The site on this SCP2 domain-containing protein from a Candidatus Bathyarchaeota archaeon poses a mixed chemical problem. Its helices, strand and loops place nonpolar side chains among charged groups and exposed backbone, so a binder must cover greasy surface without leaving buried polar atoms unpaired. A 122-residue nanobody was varied against this site, with each mutant made from the current lead. All structures and outcomes were computed, and none was measured experimentally.

Target sequence: MVHIPLIFKLFEDIKSELENRLSLTPNVGGKTTIEFETPYGNIRFSINGGEVNLNVEEEPSVKIFFDSNSFTRMIFGVETIEDLVFENMVRIHTTQYIGRVISMVKALFPRRTWFMSPIDHW

Starting nanobody: QVQLQESGGGLVQPGGSLRLSCSASGSTSNIKEMGWYRQALGKQRELVANISNDGETLYIDSVKGRFTISRDNAKNMVYLQMNSLKPEDTAVYFCNAAPRGPPDDYEFNFYWGQGTQVTVSS

In silico complex, binder last:
């Protein structure tokens, strides 16, 4: 029986939302392959033209190293990648332009408020 | 290891202009990217603009066309020209320097200034 890691299942479940977020934040440049290295496992995905692909064999051009708290906080929208960088809670290893990496990850994992969306507040 | 000093913040009326400056000193030889982040009271830190040593720039959407980032590599200076200022630009602005460093040339370290207050108010 094939075991599917929990982190992979998480990314499968949120894939469409990530793609929706990318469509709302125009991004320039070609395909980018990203790897998050976390205590819950590593997840590699690519972004190409607003599409998120989880079946990726190519080497990542961006690696981001999380601990349990930093990963969880970012995924649930408590903190953004900018917050984590400022607090020295992630390491970023990349051959790419770091400002673009920050912008891209921010688009994928924005901060969410406790009030949900503005519509939910009304 | 890198020390950053901002200047140029202040109080200005809506529609006004300010120019922020930041100097980097210390171990500056590997500074590949410099930028500006901001944090409004009760809000998350956000990237505002970033510039590479190659002159590549990136701006968040809310400041495009109003803000211009520039850099003097020889002096390790970065500047942010802020025009058509709006009340929502009110924040502490932090200079950022991102040298590549140990363990190899792919890992980024992040250094921060103390911040300079920009207040846009009638």
């Amino acid at each position: 029986m094939v075991h599917i890691p929990l982190i992979f299942k998480l990314f499968e479940d949120i894939k469409s939302e990530l793609e929706n977020r990318l469509s709302l934040t125009p991004n320039v440049g070609g395909k980018t392959t990203i790897e998050f290295e976390t205590p819950y496992g590593n997840i590699r995905f690519s972004i190409n033209g607003g599409e998120v692909n989880l079946n990726v064999e190519e080497e990542p051009s961006v690696k981001i190293f999380f601990d349990s708290n930093s990963f969880t906080r970012m995924i649930f929208g408590v903190e953004t990648i900018e917050d984590l960088v400022f607090e020295n809670m992630v390491r970023i290893h990349t051959t790419q332009y770091i400002g673009r990496v920050i912008s891209m990850v921010k688009a994928l994992f924005p901060r969410r408020t406790w009030f949900m969306s503005p519509i939910d507040h009304w | 290891q890198v020390q950053l000093q901002e200047s140029g913040g202040g109080l200005v009326q809506p529609g006004g202009s300010l120019r922020l400056s930041c100097s980097a000193s210390g171990s500056t030889s590997n500074i590949k990217e410099m930028g500006w982040y901001r944090q409004a009271l009760g809000k998350q830190r956000e990237l505002v603009a970033n510039i590479s040593n190659d002159g590549e720039t990136l701006y968040i959407d809310s400041v495009k066309g109003r803000f211009t980032i520039s850099r003097d590599n020889a002096k390790n200076m970065v500047y942010l020209q802020m025009n058509s200022l709006k009340p929502e630009d009110t924040a502490v602005y932090f200079c950022n320097a991102a040298p590549r460093g140990p363990p190899d040339d792919y890992e980024f370290n992040f250094y921060w200034g103390q911040g300079t207050q920009v207040t846009v108010s009638s």

Residues are numbered sequentially along each chain, not by an antibody scheme.

## Asp104Asn

Asp104Asn made predicted binding weaker. In the nanobody's third binding loop, CDR3, Asp104 had hydrogen-bonded to target His93, which the neutral amide only grazed. Binder Arg100 also lost its hydrogen bond to the backbone of target Gln96. The starting design remained the lead.

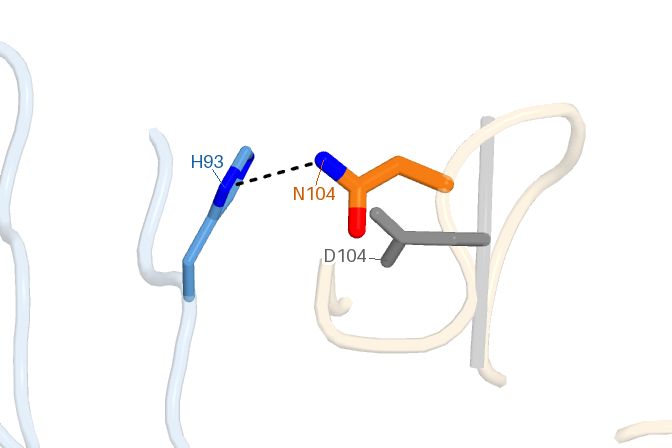
Asp104Asn beside target His93, with the old side chain gray, the new one orange and the target blue. These views use one predicted model apiece and draw its polar contacts as dashes; only those that persist from model to model count as bonds in the text.

## Tyr106Arg

The Tyr106Arg mutant was predicted to bind far more loosely than the current lead. CDR3 Tyr106 had rested against target His93, Thr94 and Thr95, pairing its backbone with that of Thr94. With arginine, no reliable complex emerged. A flexible, charged side chain may have suited this surface poorly.

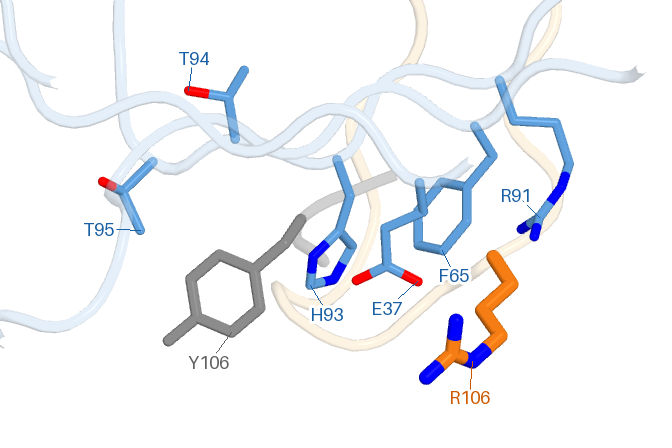
Tyr106Arg laid onto the earlier pose, with target Glu37, Phe65, Arg91 and His93 to Thr95.

## Tyr106Gln

With Tyr106Gln, the nanobody ranked far below the current lead in predicted binding. Its placement was again uncertain, leaving unknown the fate of the contacts with target His93 to Thr95. Because glutamine is neutral, charge alone could not explain both results at this position.

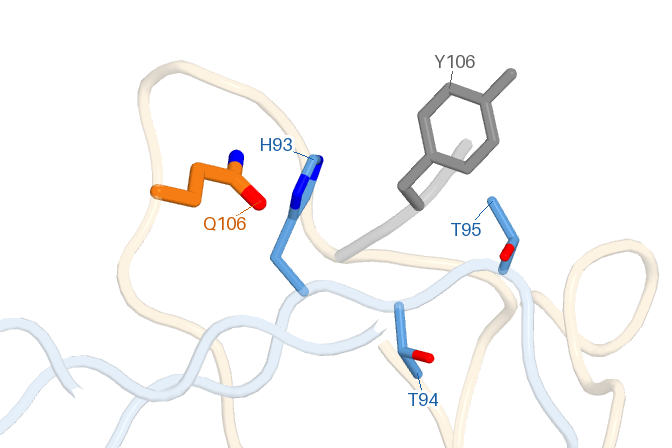
Tyr106Gln laid onto the earlier pose, with target His93, Thr94 and Thr95.

## Asn50Tyr

For Asn50Tyr, modelled association was strongly disfavored relative to the current lead. CDR2 Asn50 had sat against target Gly99, where the absence of a side chain lets a partner approach the helix closely. An aromatic ring may have been too large, although no dependable pose was available to confirm this.

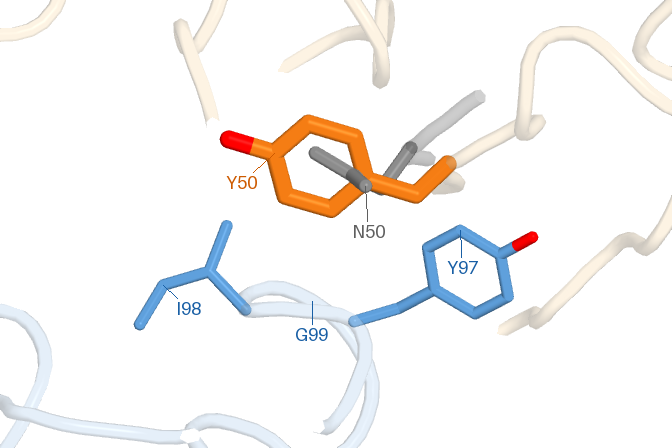
Asn50Tyr with target Tyr97, Ile98 and Gly99.

## Thr57Val, Tyr106Met and Phe110Leu

The mutant combining Thr57Val, Tyr106Met and Phe110Leu was computed to be a much weaker binder. CDR2 Thr57 had made no stable contact, whereas in CDR3 Tyr106 had covered target His93 to Thr95, and Phe110 the nonpolar target residues Val85, Ile92 and Ile98. Removing both rings may have cost packing, but the complex was unresolved and the mutations could not be assessed separately.

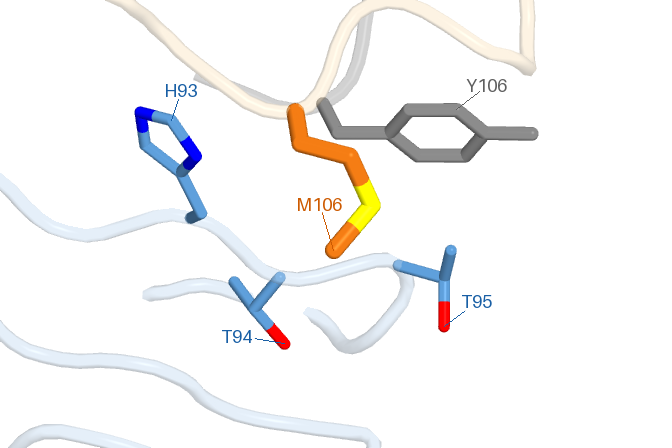
Tyr106Met with target His93, Thr94 and Thr95.

## Ser52Tyr, Glu56Arg and Tyr106Ile

Together, Ser52Tyr, Glu56Arg and Tyr106Ile made predicted binding far weaker. CDR2 Ser52 and Glu56 had both touched target Tyr97. The mutant added bulk and reversed a charge there while also replacing the CDR3 ring. No credible binding geometry resulted, so the cause stayed unclear and the starting design was retained.

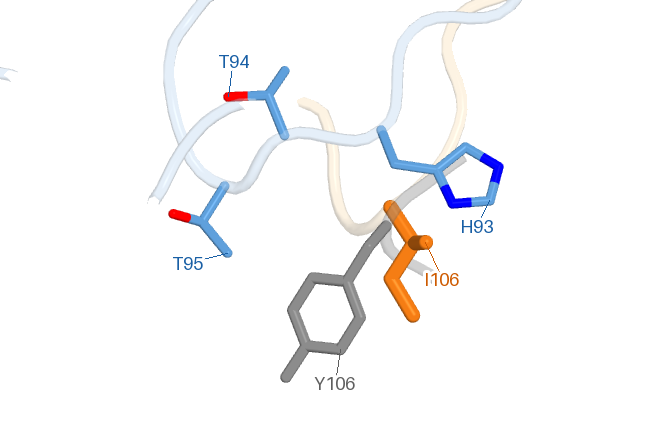
Tyr106Ile with target His93, Thr94 and Thr95.

## Tyr106Leu, Glu107Tyr and Phe108Trp

The mutant carrying Tyr106Leu, Glu107Tyr and Phe108Trp was predicted to bind more tightly and became the current lead. In CDR3, Leu106 kept the backbone bond to target Thr94 and lay against Thr95. Tyr107 retained contact with target His93 but gave up the glutamate's salt bridge to Arg91. Trp108 preserved the backbone pairing with target Ile92 and the packing against Thr94 and Ile98, and added a hydrogen bond to the Thr94 backbone.

Elsewhere, binder Asp105 gained a backbone hydrogen bond to target His93 and binder Phe110 reached target Ile102, while binder Arg100 lost its bonds to the target backbone at Thr94 and Gln96. Tryptophan's ring NH, a donor that phenylalanine lacks, plausibly helped, but no mutant isolated its contribution.

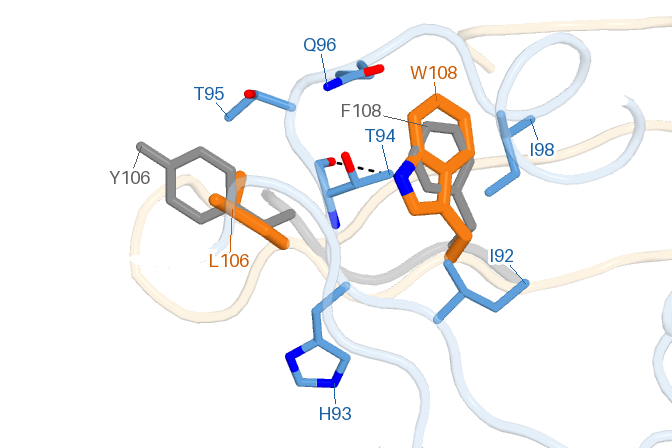
Phe108Trp and Tyr106Leu with target Ile92 to Gln96 and Ile98.

## Pro103Tyr

With Pro103Tyr, predicted binding fell far below that of the new lead. Neither residue at this CDR3 position contacted the target consistently, but the bond from binder Asp105 to target His93 disappeared. Proline restricts backbone rotation and may have supported the loop's shape, though the contacts alone did not explain so large a loss.

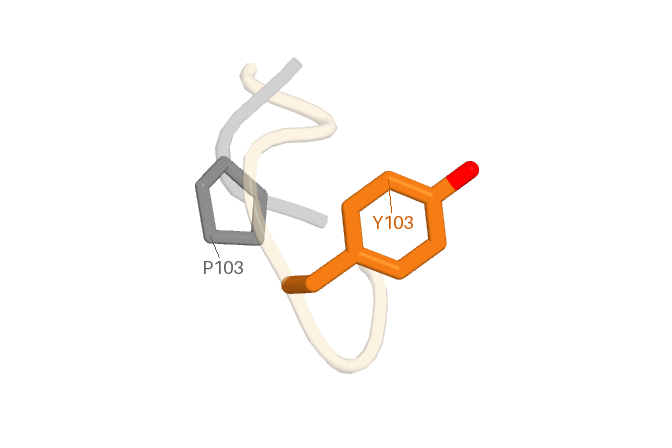
Pro103Tyr with the old binder laid onto the new pose and no target residue close enough to draw.

## Glu33Ile, Glu56Arg and Tyr107Phe

For the combination of Glu33Ile, Glu56Arg and Tyr107Phe, computed association was heavily disfavored. CDR1 Glu33 had lain against target Tyr97 and Ile98 and hydrogen-bonded to the backbone of Ile98 and Gly99, which an isoleucine side chain cannot do. Binder Glu56 and Tyr107 had touched target Tyr97 and His93, respectively. The mutant could not be placed reliably, so the missing acceptor was only one possible cause.

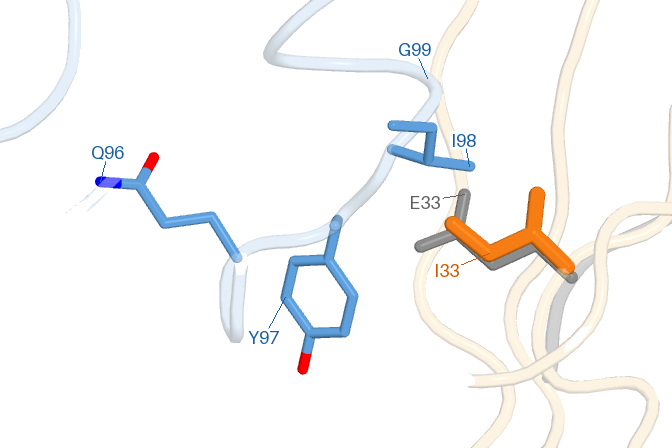
Glu33Ile laid onto the earlier pose, with target Gln96 to Gly99.

## Pro99Ala

As a variant of the current lead, Pro99Ala was predicted to be a stronger binder, and it was carried forward. Neither side chain at this CDR3 position made lasting target contact. However, binder Arg100 gained packing against target Thr95, binder Leu106 shifted from target Thr95 to Thr94, and binder Asp105 lost its bond to target His93. Alanine may have let the loop settle more favorably.

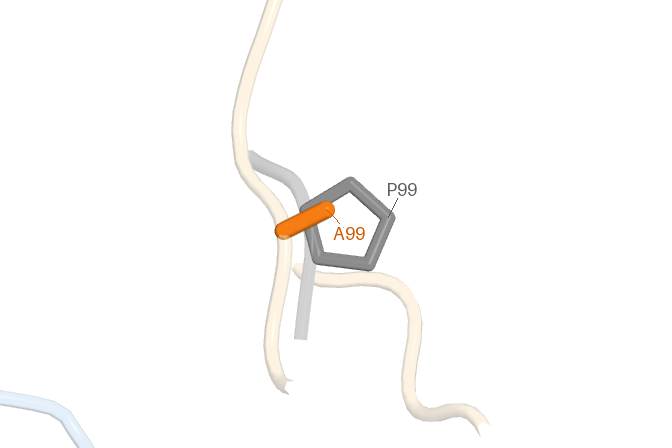
Pro99Ala, with no target residue close enough to draw.

## Glu33Asp

Glu33Asp made predicted binding far weaker. The shorter acid kept the packing against target Tyr97 and Ile98 and the bonds to the Ile98 and Gly99 backbone. Target Tyr97 gained packing and hydrogen bonds with binder Asn50 but lost a hydrogen bond with binder Asp54. Reaching the same backbone with a shorter side chain may have forced an unfavorable adjustment, although the contacts did not establish this.

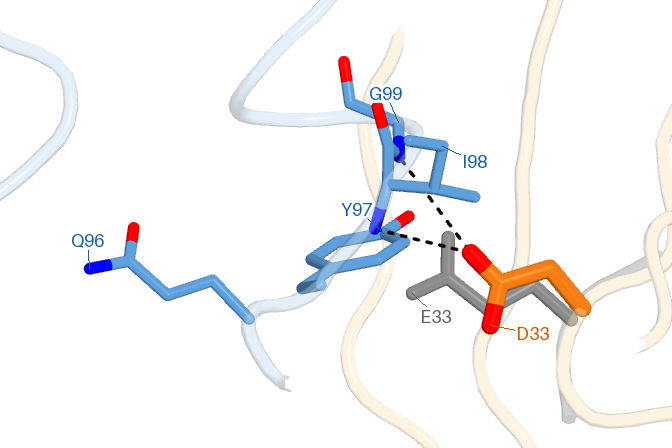
Glu33Asp with target Gln96 to Gly99.

## Leu58Phe, Tyr107Phe and Phe110Tyr

The mutant with Leu58Phe, Tyr107Phe and Phe110Tyr was expected to bind much more loosely than the current lead. CDR2 Leu58 had brushed target Gly99, Arg100 and Ser103, whereas phenylalanine held no stable contact. Binder Phe107 kept target Arg91 and His93 and added Phe65. Binder Tyr110 kept target Val85 and Ile98 but lost Ile102. Its hydroxyl may have suited that nonpolar patch poorly, but its effect was not isolated.

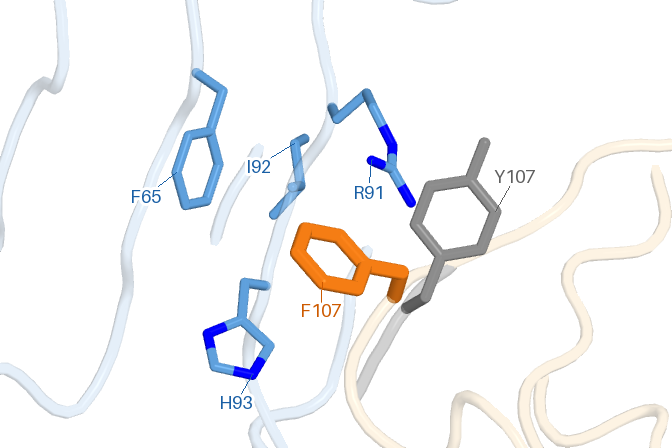
Tyr107Phe with target Phe65, Arg91, Ile92 and His93.

## Leu58Val

With Leu58Val, the nanobody ranked above the current lead in predicted binding and replaced it. Leucine's glancing contacts gave way to valine packed against target Arg100. Binder Asn50 also gained packing against target Gly99, and binder Asp54 against target Tyr97. The shorter side chain may have allowed CDR2 to sit closer.

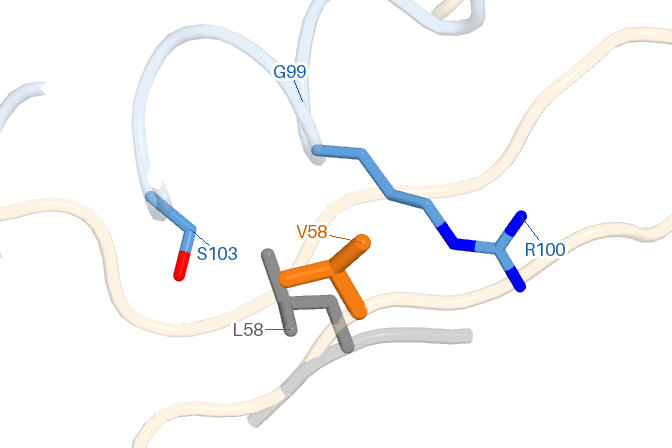
Leu58Val with target Gly99, Arg100 and Ser103.

## Asp104Leu

For Asp104Leu, modelled association was on par with the current lead, which was retained. Asp104 no longer contacted the target steadily, and neither did leucine, which may explain why removing the charge mattered less than in the starting design. Binder Arg100 gained a hydrogen bond to the backbone of target Thr95 without evident benefit.

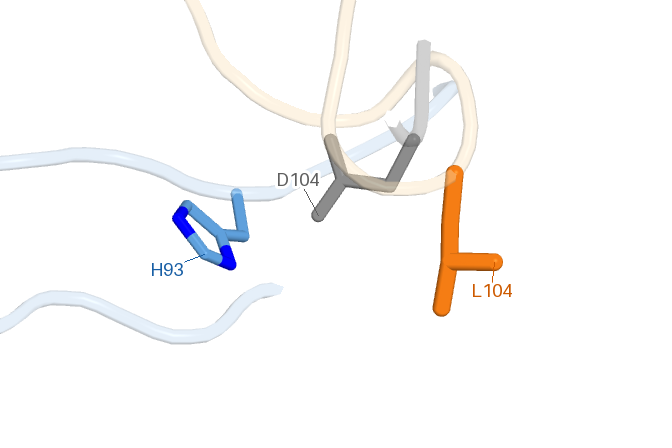
Asp104Leu with target His93.

## Leu106Val

Leu106Val was predicted to be about as effective a binder as the current lead and was not adopted. Both residues lay against target His93 and paired with the Thr94 backbone, suggesting that leucine's extra carbon added little here. Binder Arg100 again gained a bond to the backbone of target Thr95.

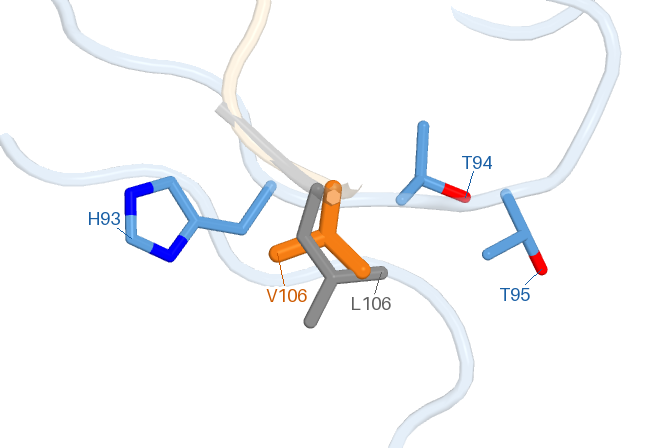
Leu106Val with target His93, Thr94 and Thr95.

## The resulting design

The best design carried Leu58Val, Pro99Ala, Tyr106Leu, Glu107Tyr and Phe108Trp. It ranked far above the start in predicted binding, and its interface was modelled with confidence.

Final sequence: QVQLQESGGGLVQPGGSLRLSCSASGSTSNIKEMGWYRQALGKQRELVANISNDGETVYIDSVKGRFTISRDNAKNMVYLQMNSLKPEDTAVYFCNAAARGPPDDLYWNFYWGQGTQVTVSS

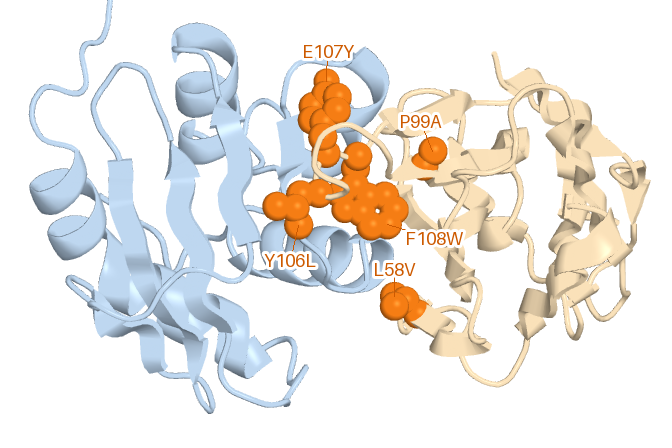
The final complex, with the target pale blue, the binder pale orange and side chains that differ from the start as orange spheres.

The predictions favored a CDR3 whose backbone paired with target Thr94 and Ile92 through binder positions 106 and 108. Leucine or valine served at 106 alongside Tyr107 and Trp108, the latter supplying both packing and a hydrogen bond. Binder Phe110 covered the nonpolar patch of target Val85, Ile98 and Ile102, while alanine at 99 and proline at 103 were preferred, possibly for loop shape.

Outside CDR3, the predictions favored glutamate at binder position 33 to meet the backbone of target Ile98 and Gly99, with compact residues at 50 and 58. Binder Glu56 formed a salt bridge with target Arg100. Framework contacts, never varied, completed the interface: Tyr37 and Leu47 with target Glu82, Gln44 with target Asp83, and Arg45 and Trp112 with target Phe86. The clearest binder changes to avoid, each disfavored on its own, were arginine or glutamine at 106, tyrosine at 50 or 103, and a shortened acid at 33.